Biochemist: A tyrosine on one of the target's loops stands out at this site, with several nanobody side chains gathered around it. The target is an EVE domain-containing protein from Bartonella, possibly just one domain of it.

Target sequence: MKHWAAVILRAYARLAAEFGFLQVCHGKATSLRQTSKGDEVFIYCPRNEMGTGQNLQTIEFQCVFTGNHIYQVEQAPHFLPFRKGVIFKKQE

Starting nanobody: QVQLQESGGGLVQAGGSLRLSCAVSGITFRYRPMYWYRQAPGKQRELVAIIASGVNPYYADSAKGRFTISRDNTKNTVYLQMDNLKPEDTAVYYCNALSGYGEYWGQGTQVTVSS

Structure prediction before any mutation:
């Protein structure tokens, strides 16, 4: 089991959670090919977008890959990003 | 309540065809990637196919050229058309979907291919 980190917009992470997928690196498959079922991803959402000074980014979401297979989706004309299935963990 | 209900399984002779259906309720279906898995006796459950938008579906090597996954968003249903069936395709076939906090599985439908 490996641990990965991703920085993505909060609105995108909520969409990913709803439909159970992860898409990274502008939809490229390269990083996804290195992941395996059971690997965890810690998702950081930017905190500085509203402020100045130094802030520590916090983990807002955590998900786990449910399988090893990569699939494509037509997100827009001529944009067929690669995705991998995940389950998000609830935060207590 | 999320439900995935498979149908269309049965007994068929080698070389024959079957069409499996999976009706989905209780969760948004449009835009949701749908999965078909199968599990033969004594083997681990294995992925067969994935469909998201319908463009470039994924197929496992054992399914390529013989199986076709498709979906009908107006009926909230995903299909698996299985042609040129072989005894090795004998398995329980499961429909699967993911959401943010869980995996959802159907009850499975038995496909038996006789020689």
């Amino acid at each position: 089991m490996k641990h990965w980190a991703a920085v993505i917009l909060r609105a995108y992470a909520r969409l990913a959670a709803e439909f159970g997928f992860l898409q990274v690196c502008h939809g490229k498959a390269t990083s996804l090919r290195q992941t395996s079922k059971g690997d965890e991803v810690f998702i950081y959402c930017p905190r500085n977008e509203m402020g100045t000074g130094q802030n520590l980014q916090t983990i807002e979401f955590q998900c786990v890959f449910t399988g090893n297979h990569i699939y494509q989706v037509e997100q827009a004309p001529h944009f067929l990003p690669f995705r991998k299935g995940v389950i998000f963990k609830k935060q207590e | 309540q999320v439900q995935l209900q498979e149908s269309g399984g049965g007994l068929v002779q080698a070389g024959g065809s079957l069409r499996l259906s999976c009706a989905v309720s209780g969760i948004t279906f449009r835009y949701r990637p749908m999965y078909w898995y199968r599990q033969a006796p004594g083997k681990q459950r294995e992925l067969v196919a994935i469909i998201a938008s319908g463009v470039n579906p994924y197929y496992a090597d054992s399914a390529k050229g013989r199986f076709t996954i498709s979906r009908d968003n107006t009926k909230n249903t995903v299909y698996l058309q299985m042609d040129n069936l072989k005894p090795e395709d004998t398995a329980v076939y499961y429909c699967n979907a993911l959401s943010g906090y869980g995996e959802y599985w159907g009850q499975g439908t038995q496909v038996t291919v006789s020689s």

Structural biologist: That is the target's Tyr71. Numbering runs sequentially along each chain, with no antibody scheme. Every structure here, and every verdict on whether a mutation helps or hurts binding, comes from computation rather than measurement.

Biochemist: Each round mutates the nanobody and is compared with the best design so far. Take Tyr35Val in CDR1, where the tyrosine only grazes the target's Tyr71 and Gly85.

Structural biologist: It is a large predicted loss, and the model cannot place the variant reliably. Such light contacts don't explain that; the ring may support the nanobody's own binding surface.

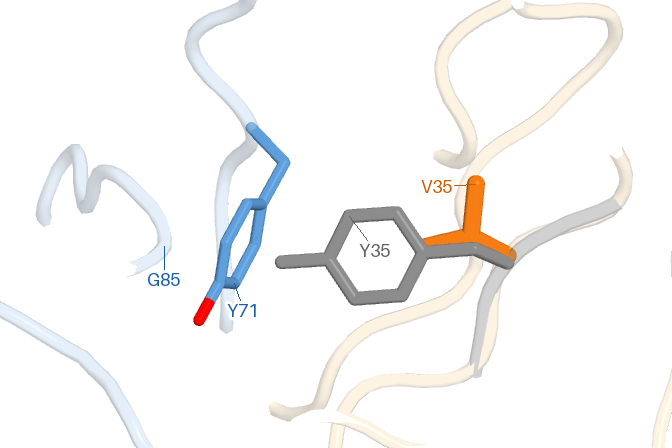
Tyr35Val on the earlier pose near the target's Tyr71 and Gly85, with the old side chain gray, the new one orange and target residues blue. Here and below, any dashes link polar atoms that lie close in one sampled model; the text follows the consensus of the predictions, so the two can differ.

Biochemist: In CDR2, Ala52 rests against the target's Tyr71 and Val73. What does Ala52Thr do?

Structural biologist: It gives a poorer predicted binder. Threonine keeps those contacts and adds a hydrogen bond to the target's Gln72 backbone, but the binder's Tyr101 loses touch with the target's Lys89 and Lys90. The branched side chain may shift how the nanobody sits.

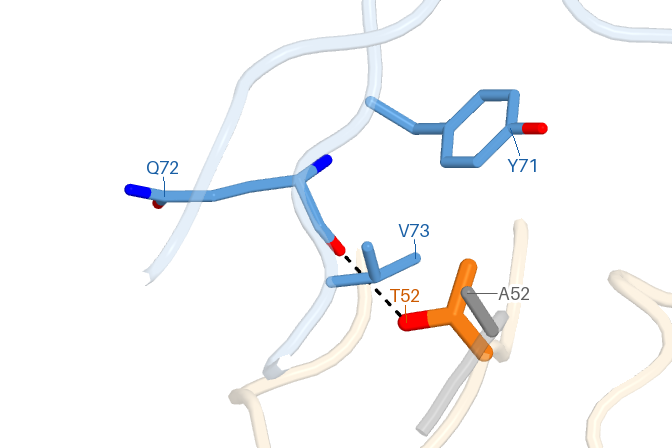
Ala52Thr beside the target's Tyr71, Gln72 and Val73.

Biochemist: Asn56, also in CDR2, hydrogen-bonds to the target's Gln72. And Asn56Tyr?

Structural biologist: Predicted binding is about the same. The ring lies against the target's Gln72 and Leu80, so packing may make up for the lost hydrogen bond. We keep asparagine.

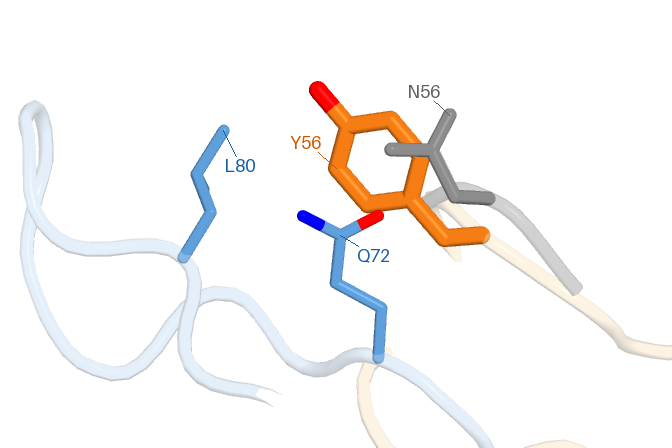
Asn56Tyr with the target's Gln72 and Leu80.

Biochemist: Over in CDR3, Tyr101 packs against the target's Phe88, Lys89 and Lys90. How does Tyr101Lys fare?

Structural biologist: The model sees no real difference. Lysine merely brushes the target's Ala17 and Ile87. Elsewhere, the binder's Thr28 gains a hydrogen bond to the target's Glu18, while CDR2 loses some packing. The ring's contacts seem dispensable in this design, though tyrosine stays.

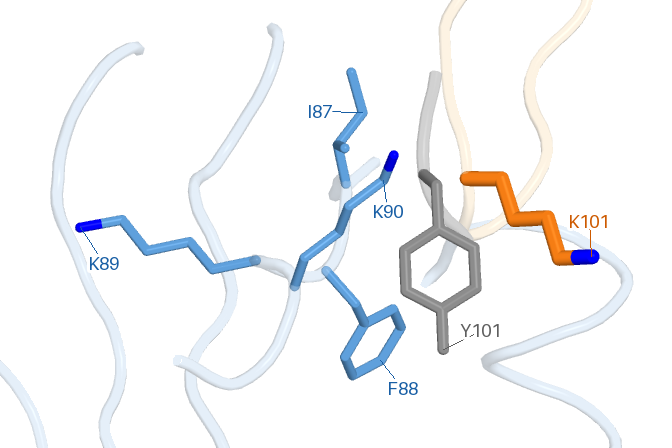
Tyr101Lys near the target's Ile87, Phe88, Lys89 and Lys90.

Biochemist: Ser53 in CDR2 touches the target's Glu74 and hydrogen-bonds to its backbone. What about Ser53Lys?

Structural biologist: That is computed to be neutral and is not adopted. Lys53 bonds to the target's Glu74 backbone through its own backbone, which needs no particular side chain. No salt bridge appears, despite the opposite charges.

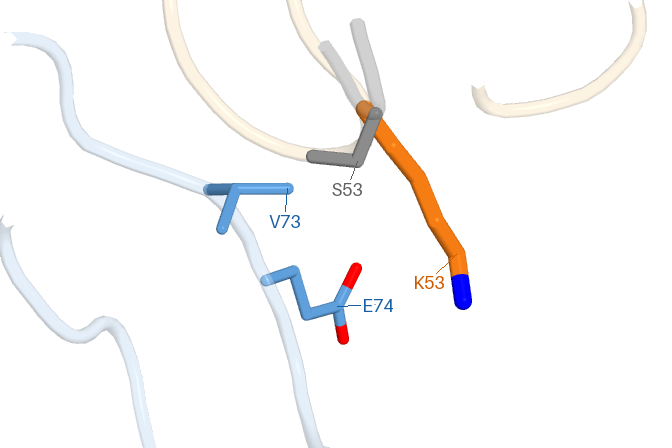
Ser53Lys beside the target's Val73 and Glu74.

Biochemist: Pro33 in CDR1 sits against the target's Tyr71. Suppose we take Pro33Tyr.

Structural biologist: By the model, that variant is far less likely to bind, and no dependable complex emerges. A large ring probably cannot fit where compact proline meets the target.

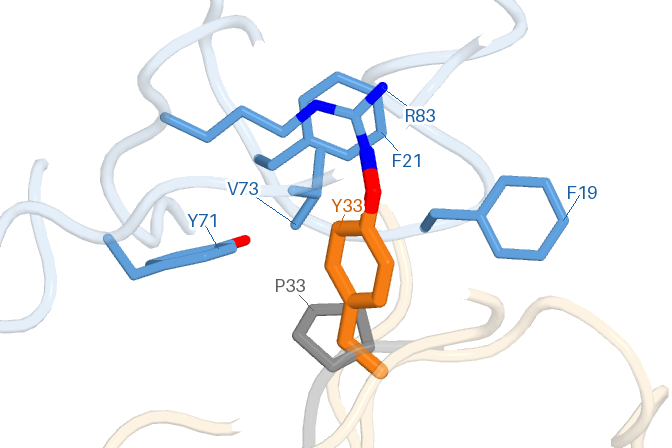
Pro33Tyr among the target's Phe19, Phe21, Tyr71, Val73 and Arg83.

Biochemist: What about Tyr101Phe, removing the hydroxyl from the ring that lies against the target's Phe88, Lys89 and Lys90?

Structural biologist: Predicted binding holds steady. Phenylalanine contacts the target's Ala17 and Phe88 but leaves the lysines. The hydroxyl appears to add little, and the best design so far stands.

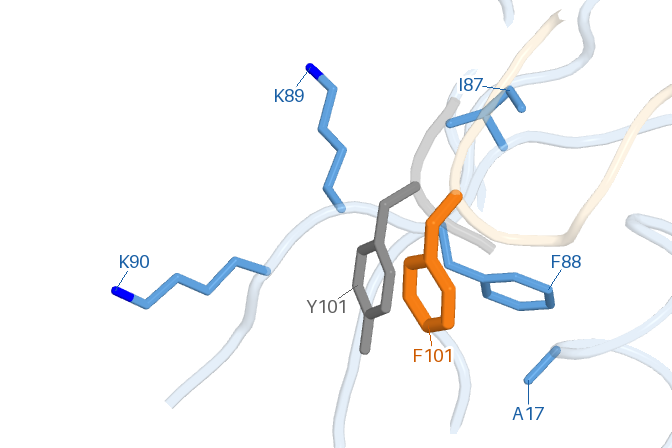
Tyr101Phe with the target's Ala17, Ile87, Phe88, Lys89 and Lys90.

Biochemist: And Pro33Val, again replacing the proline that meets the target's Tyr71?

Structural biologist: It is computed to be unfavorable, though less so than tyrosine. Valine still touches the target's Tyr71, but the binder's Ile50 loses that contact, and its Ala52 leaves the target's Val73. Proline's compact shape and constrained backbone may keep this cluster in order.

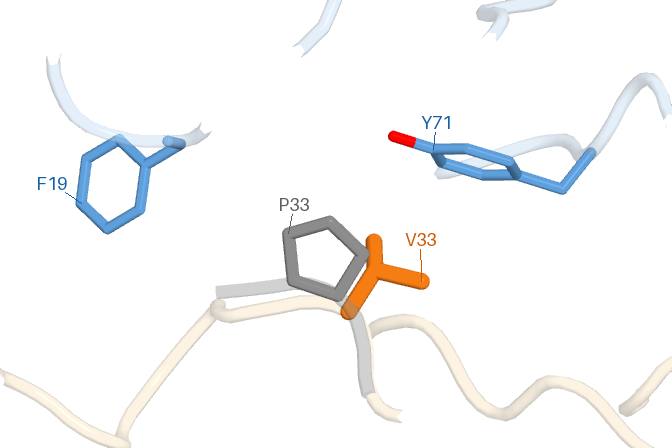
Pro33Val near the target's Phe19 and Tyr71.

Biochemist: Ser99 in CDR3 makes only glancing contact with the target's Ala17 and Glu18. What comes of Ser99Ala?

Structural biologist: A predicted gain, making this the best design so far. Alanine touches the same residues just as lightly, so the contacts offer no explanation. Perhaps a small nonpolar group suits a tight spot better than a hydroxyl that needs a partner.

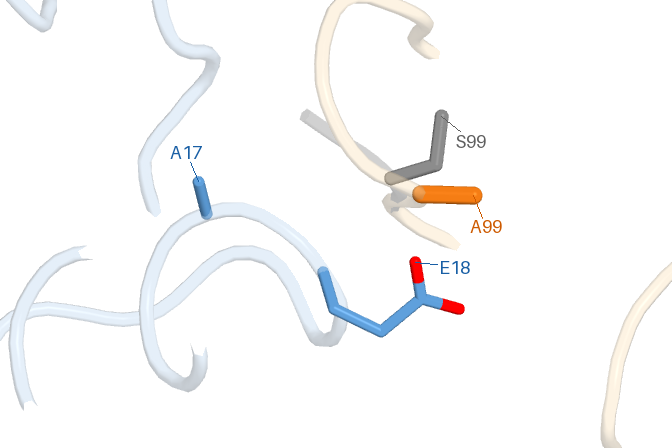
Ser99Ala beside the target's Ala17 and Glu18.

Biochemist: With Ala99 in place, its neighbor Gly100 forms backbone hydrogen bonds with the backbone of the target's Ala17, Glu18 and Phe88. How about Gly100Arg?

Structural biologist: This is a better predicted binder, and we carry it forward. Arginine keeps the backbone bonds to the target's Ala17 and Phe88, gives up the one to Glu18, and packs against Ala17. The binder's Thr28 also settles against the target's Phe19. The added packing may help, as may a backbone less flexible than glycine's.

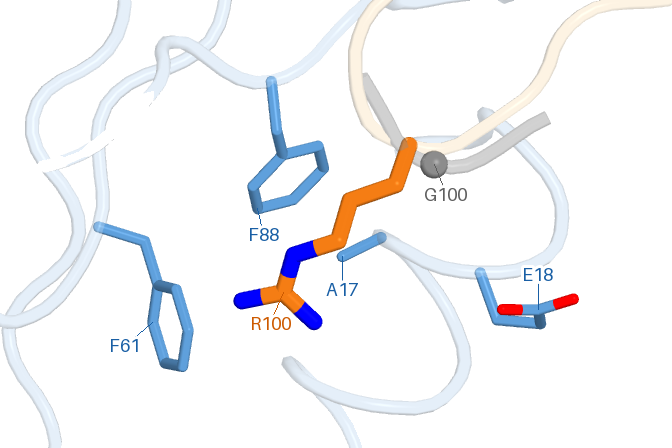
Gly100Arg with the target's Ala17, Glu18, Phe61 and Phe88.

Biochemist: In that design, Tyr101 still rests on the target's Phe88, Lys89 and Lys90. What happens with Tyr101Leu?

Structural biologist: It is computed to be strongly unfavorable, with no trustworthy binding arrangement. Losing the ring is an incomplete explanation, since lysine is tolerated in the starting design. Leucine's branched shape may fit badly, or the mutations now beside it may make this position more demanding.

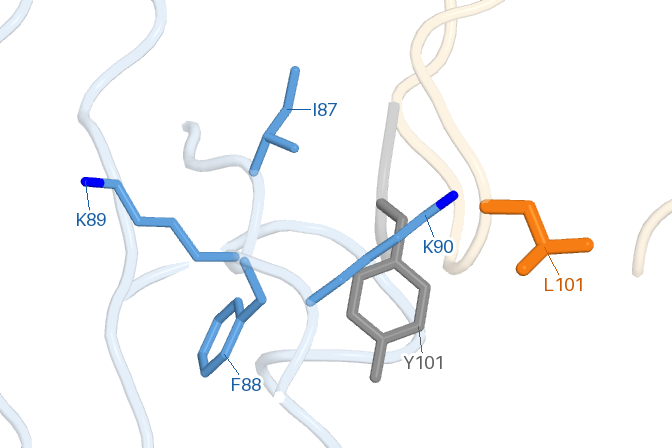
Tyr101Leu on the earlier pose near the target's Ile87, Phe88, Lys89 and Lys90.

Biochemist: Consider Tyr35Arg, at the tyrosine that skims the target's Tyr71 and Gly85.

Structural biologist: The predicted loss is large, and the model finds no convincing placement. Neither small, greasy valine nor long, charged arginine substitutes for this ring, which supports the idea of a structural role.

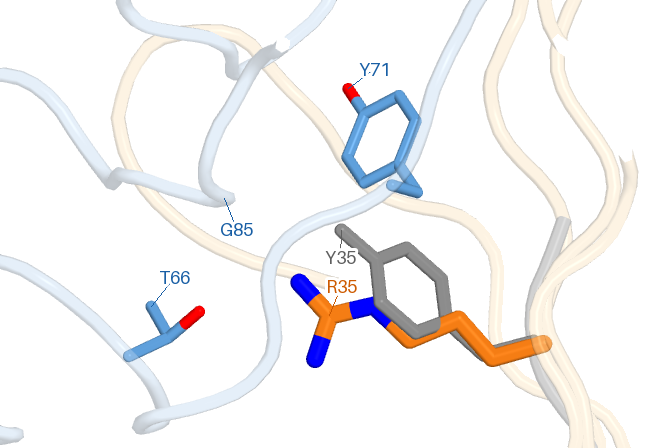
Tyr35Arg on the earlier pose near the target's Thr66, Tyr71 and Gly85.

Biochemist: Ala99 now lightly touches the target's Ala17, Glu18 and Ile87. Where does Ala99Arg lead?

Structural biologist: To a much poorer predicted binder, whose position on the target is uncertain. Although the target's acidic Glu18 is close, there is probably room only for something as small as serine or alanine.

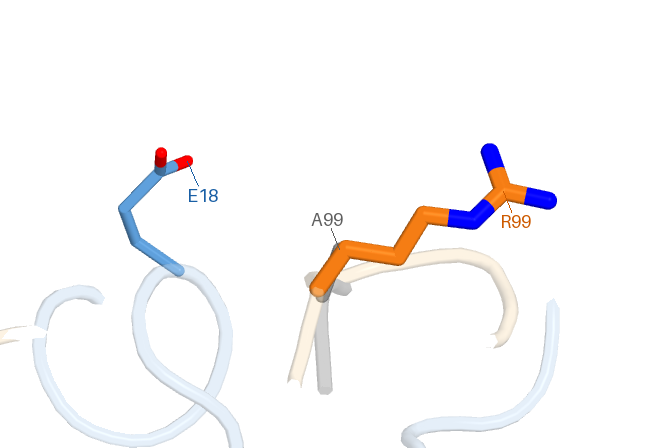
Ala99Arg on the earlier pose beside the target's Glu18.

Biochemist: Ile50 in CDR2 packs against the target's Tyr71. What does the model make of Ile50Arg?

Structural biologist: Binding looks far less likely, and no reliable complex is predicted. Arginine can stack on aromatic rings, but here it would probably force a long, charged group into a snug hydrophobic contact.

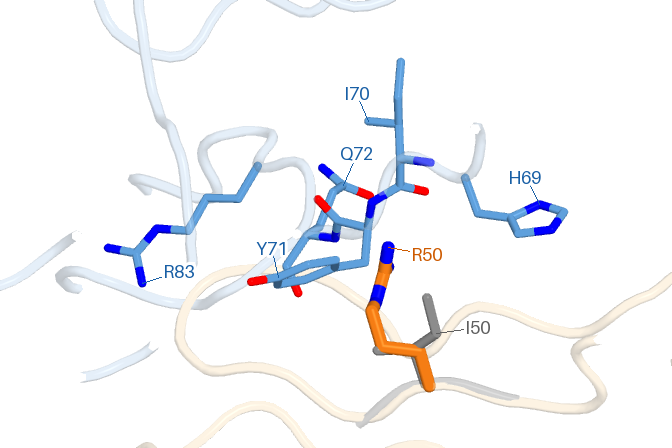
Ile50Arg on the earlier pose with the target's His69, Ile70, Tyr71, Gln72 and Arg83.

Biochemist: How does Tyr101Trp compare, given the tyrosine's contacts with the target's Phe88, Lys89 and Lys90?

Structural biologist: Predicted binding is essentially unchanged, so tyrosine remains. Tryptophan lies against the target's lysines but not Phe88, and the binder's Arg100 loses its backbone bond to that phenylalanine. The position seems to accept various aromatic rings, without rewarding extra size.

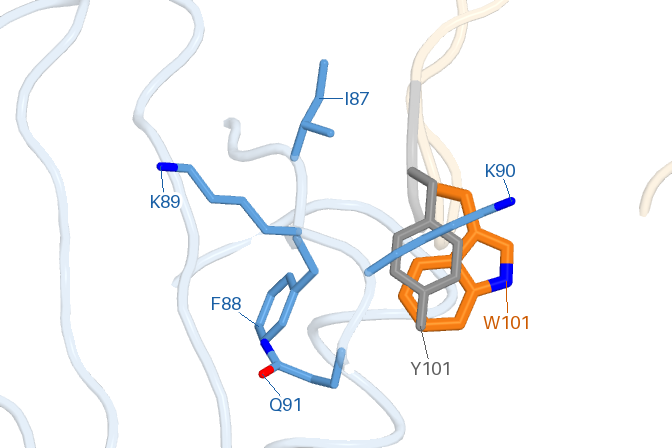
Tyr101Trp alongside the target's Ile87, Phe88, Lys89, Lys90 and Gln91.

Biochemist: Leu98 in CDR3 nestles against the target's Thr66 and Gly85. And Leu98Tyr?

Structural biologist: That is computed to be very unfavorable. Tyrosine keeps contact with the target's Thr66 but meets Ile87 instead of Gly85. Glycine lets a side chain come close to the target's strand, and leucine probably fills that space better than a long, rigid ring.

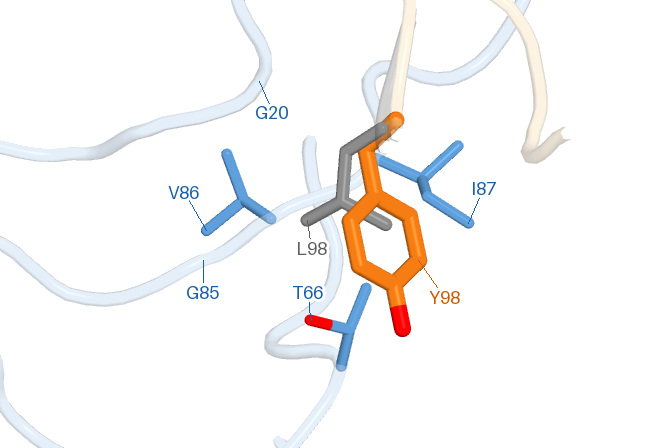
Leu98Tyr among the target's Gly20, Thr66, Gly85, Val86 and Ile87.

Biochemist: Gly102, also in CDR3, has only slight contact with the target's Ile87. What about Gly102Thr?

Structural biologist: The variant is more likely to bind, by the model, and becomes the best design so far. Threonine also just brushes the target's Ile87, so contacts don't account for it. Its branched side chain favors an extended backbone and may steady the loop.

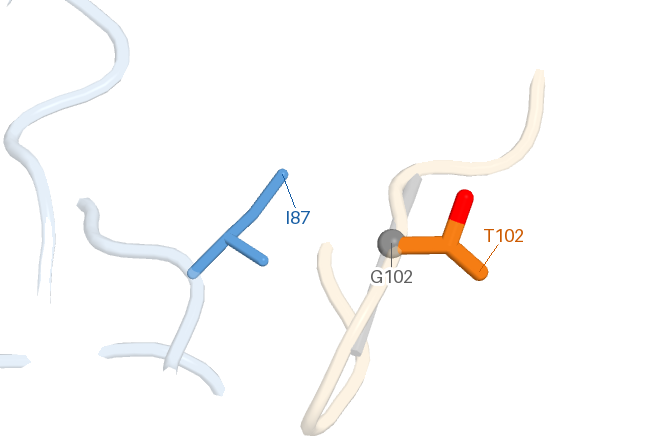
Gly102Thr beside the target's Ile87.

Biochemist: Which design comes out best overall?

Structural biologist: The one carrying Ser99Ala, Gly100Arg and Gly102Thr, all in CDR3. It is a far better predicted binder than the start, with a confidently modelled interface. In this complex, the binder's Arg100 also forms a salt bridge with the target's Glu18.

Final nanobody: QVQLQESGGGLVQAGGSLRLSCAVSGITFRYRPMYWYRQAPGKQRELVAIIASGVNPYYADSAKGRFTISRDNTKNTVYLQMDNLKPEDTAVYYCNALARYTEYWGQGTQVTVSS

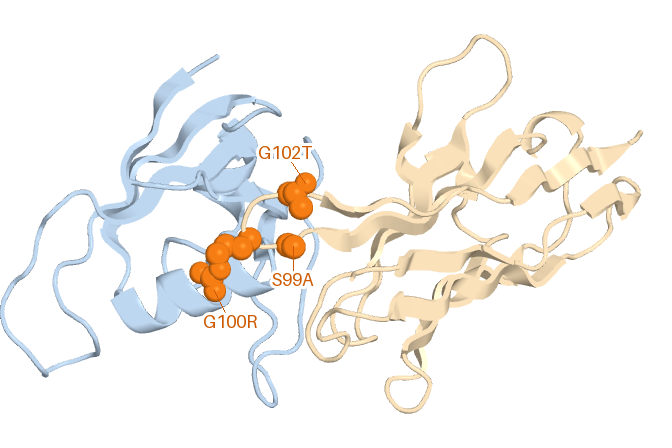
The whole final complex, with the target pale blue, the binder pale orange and side chains that differ from the start as orange spheres.

Biochemist: So what does this target want from a binder?

Structural biologist: The predictions favor compact, nonpolar side chains around the target's Tyr71, supplied by the binder's Pro33, Ile50 and Ala52, with Tyr35 preserved nearby. At the target's helix, the binder's Arg32 pairs with Glu18 and joins Thr28 and Tyr31 against Phe19. Along the target's loop, the binder's Leu47 and Tyr58 cover His69, while its Asn56 and Ser53 hydrogen-bond to Gln72 and Glu74. Positions 53 and 56 each tolerate the replacement tried; the binder's 28, 31, 32, 47 and 58 are untested.

In CDR3, the model favors leucine at 98 against the target's Thr66 and Gly85, and a small alanine at 99. It prefers arginine at 100, with backbone bonds to the target's Ala17 and Phe88, and threonine over glycine at 102. An aromatic ring is the most consistently tolerated choice at 101.

The predictions argue against added bulk at the binder's 33, 52, 98 and 99, arginine at 50, valine or arginine at 35, and leucine at 101. Judge charge by the room available: arginine is a predicted gain at 100 and a large predicted loss right next door.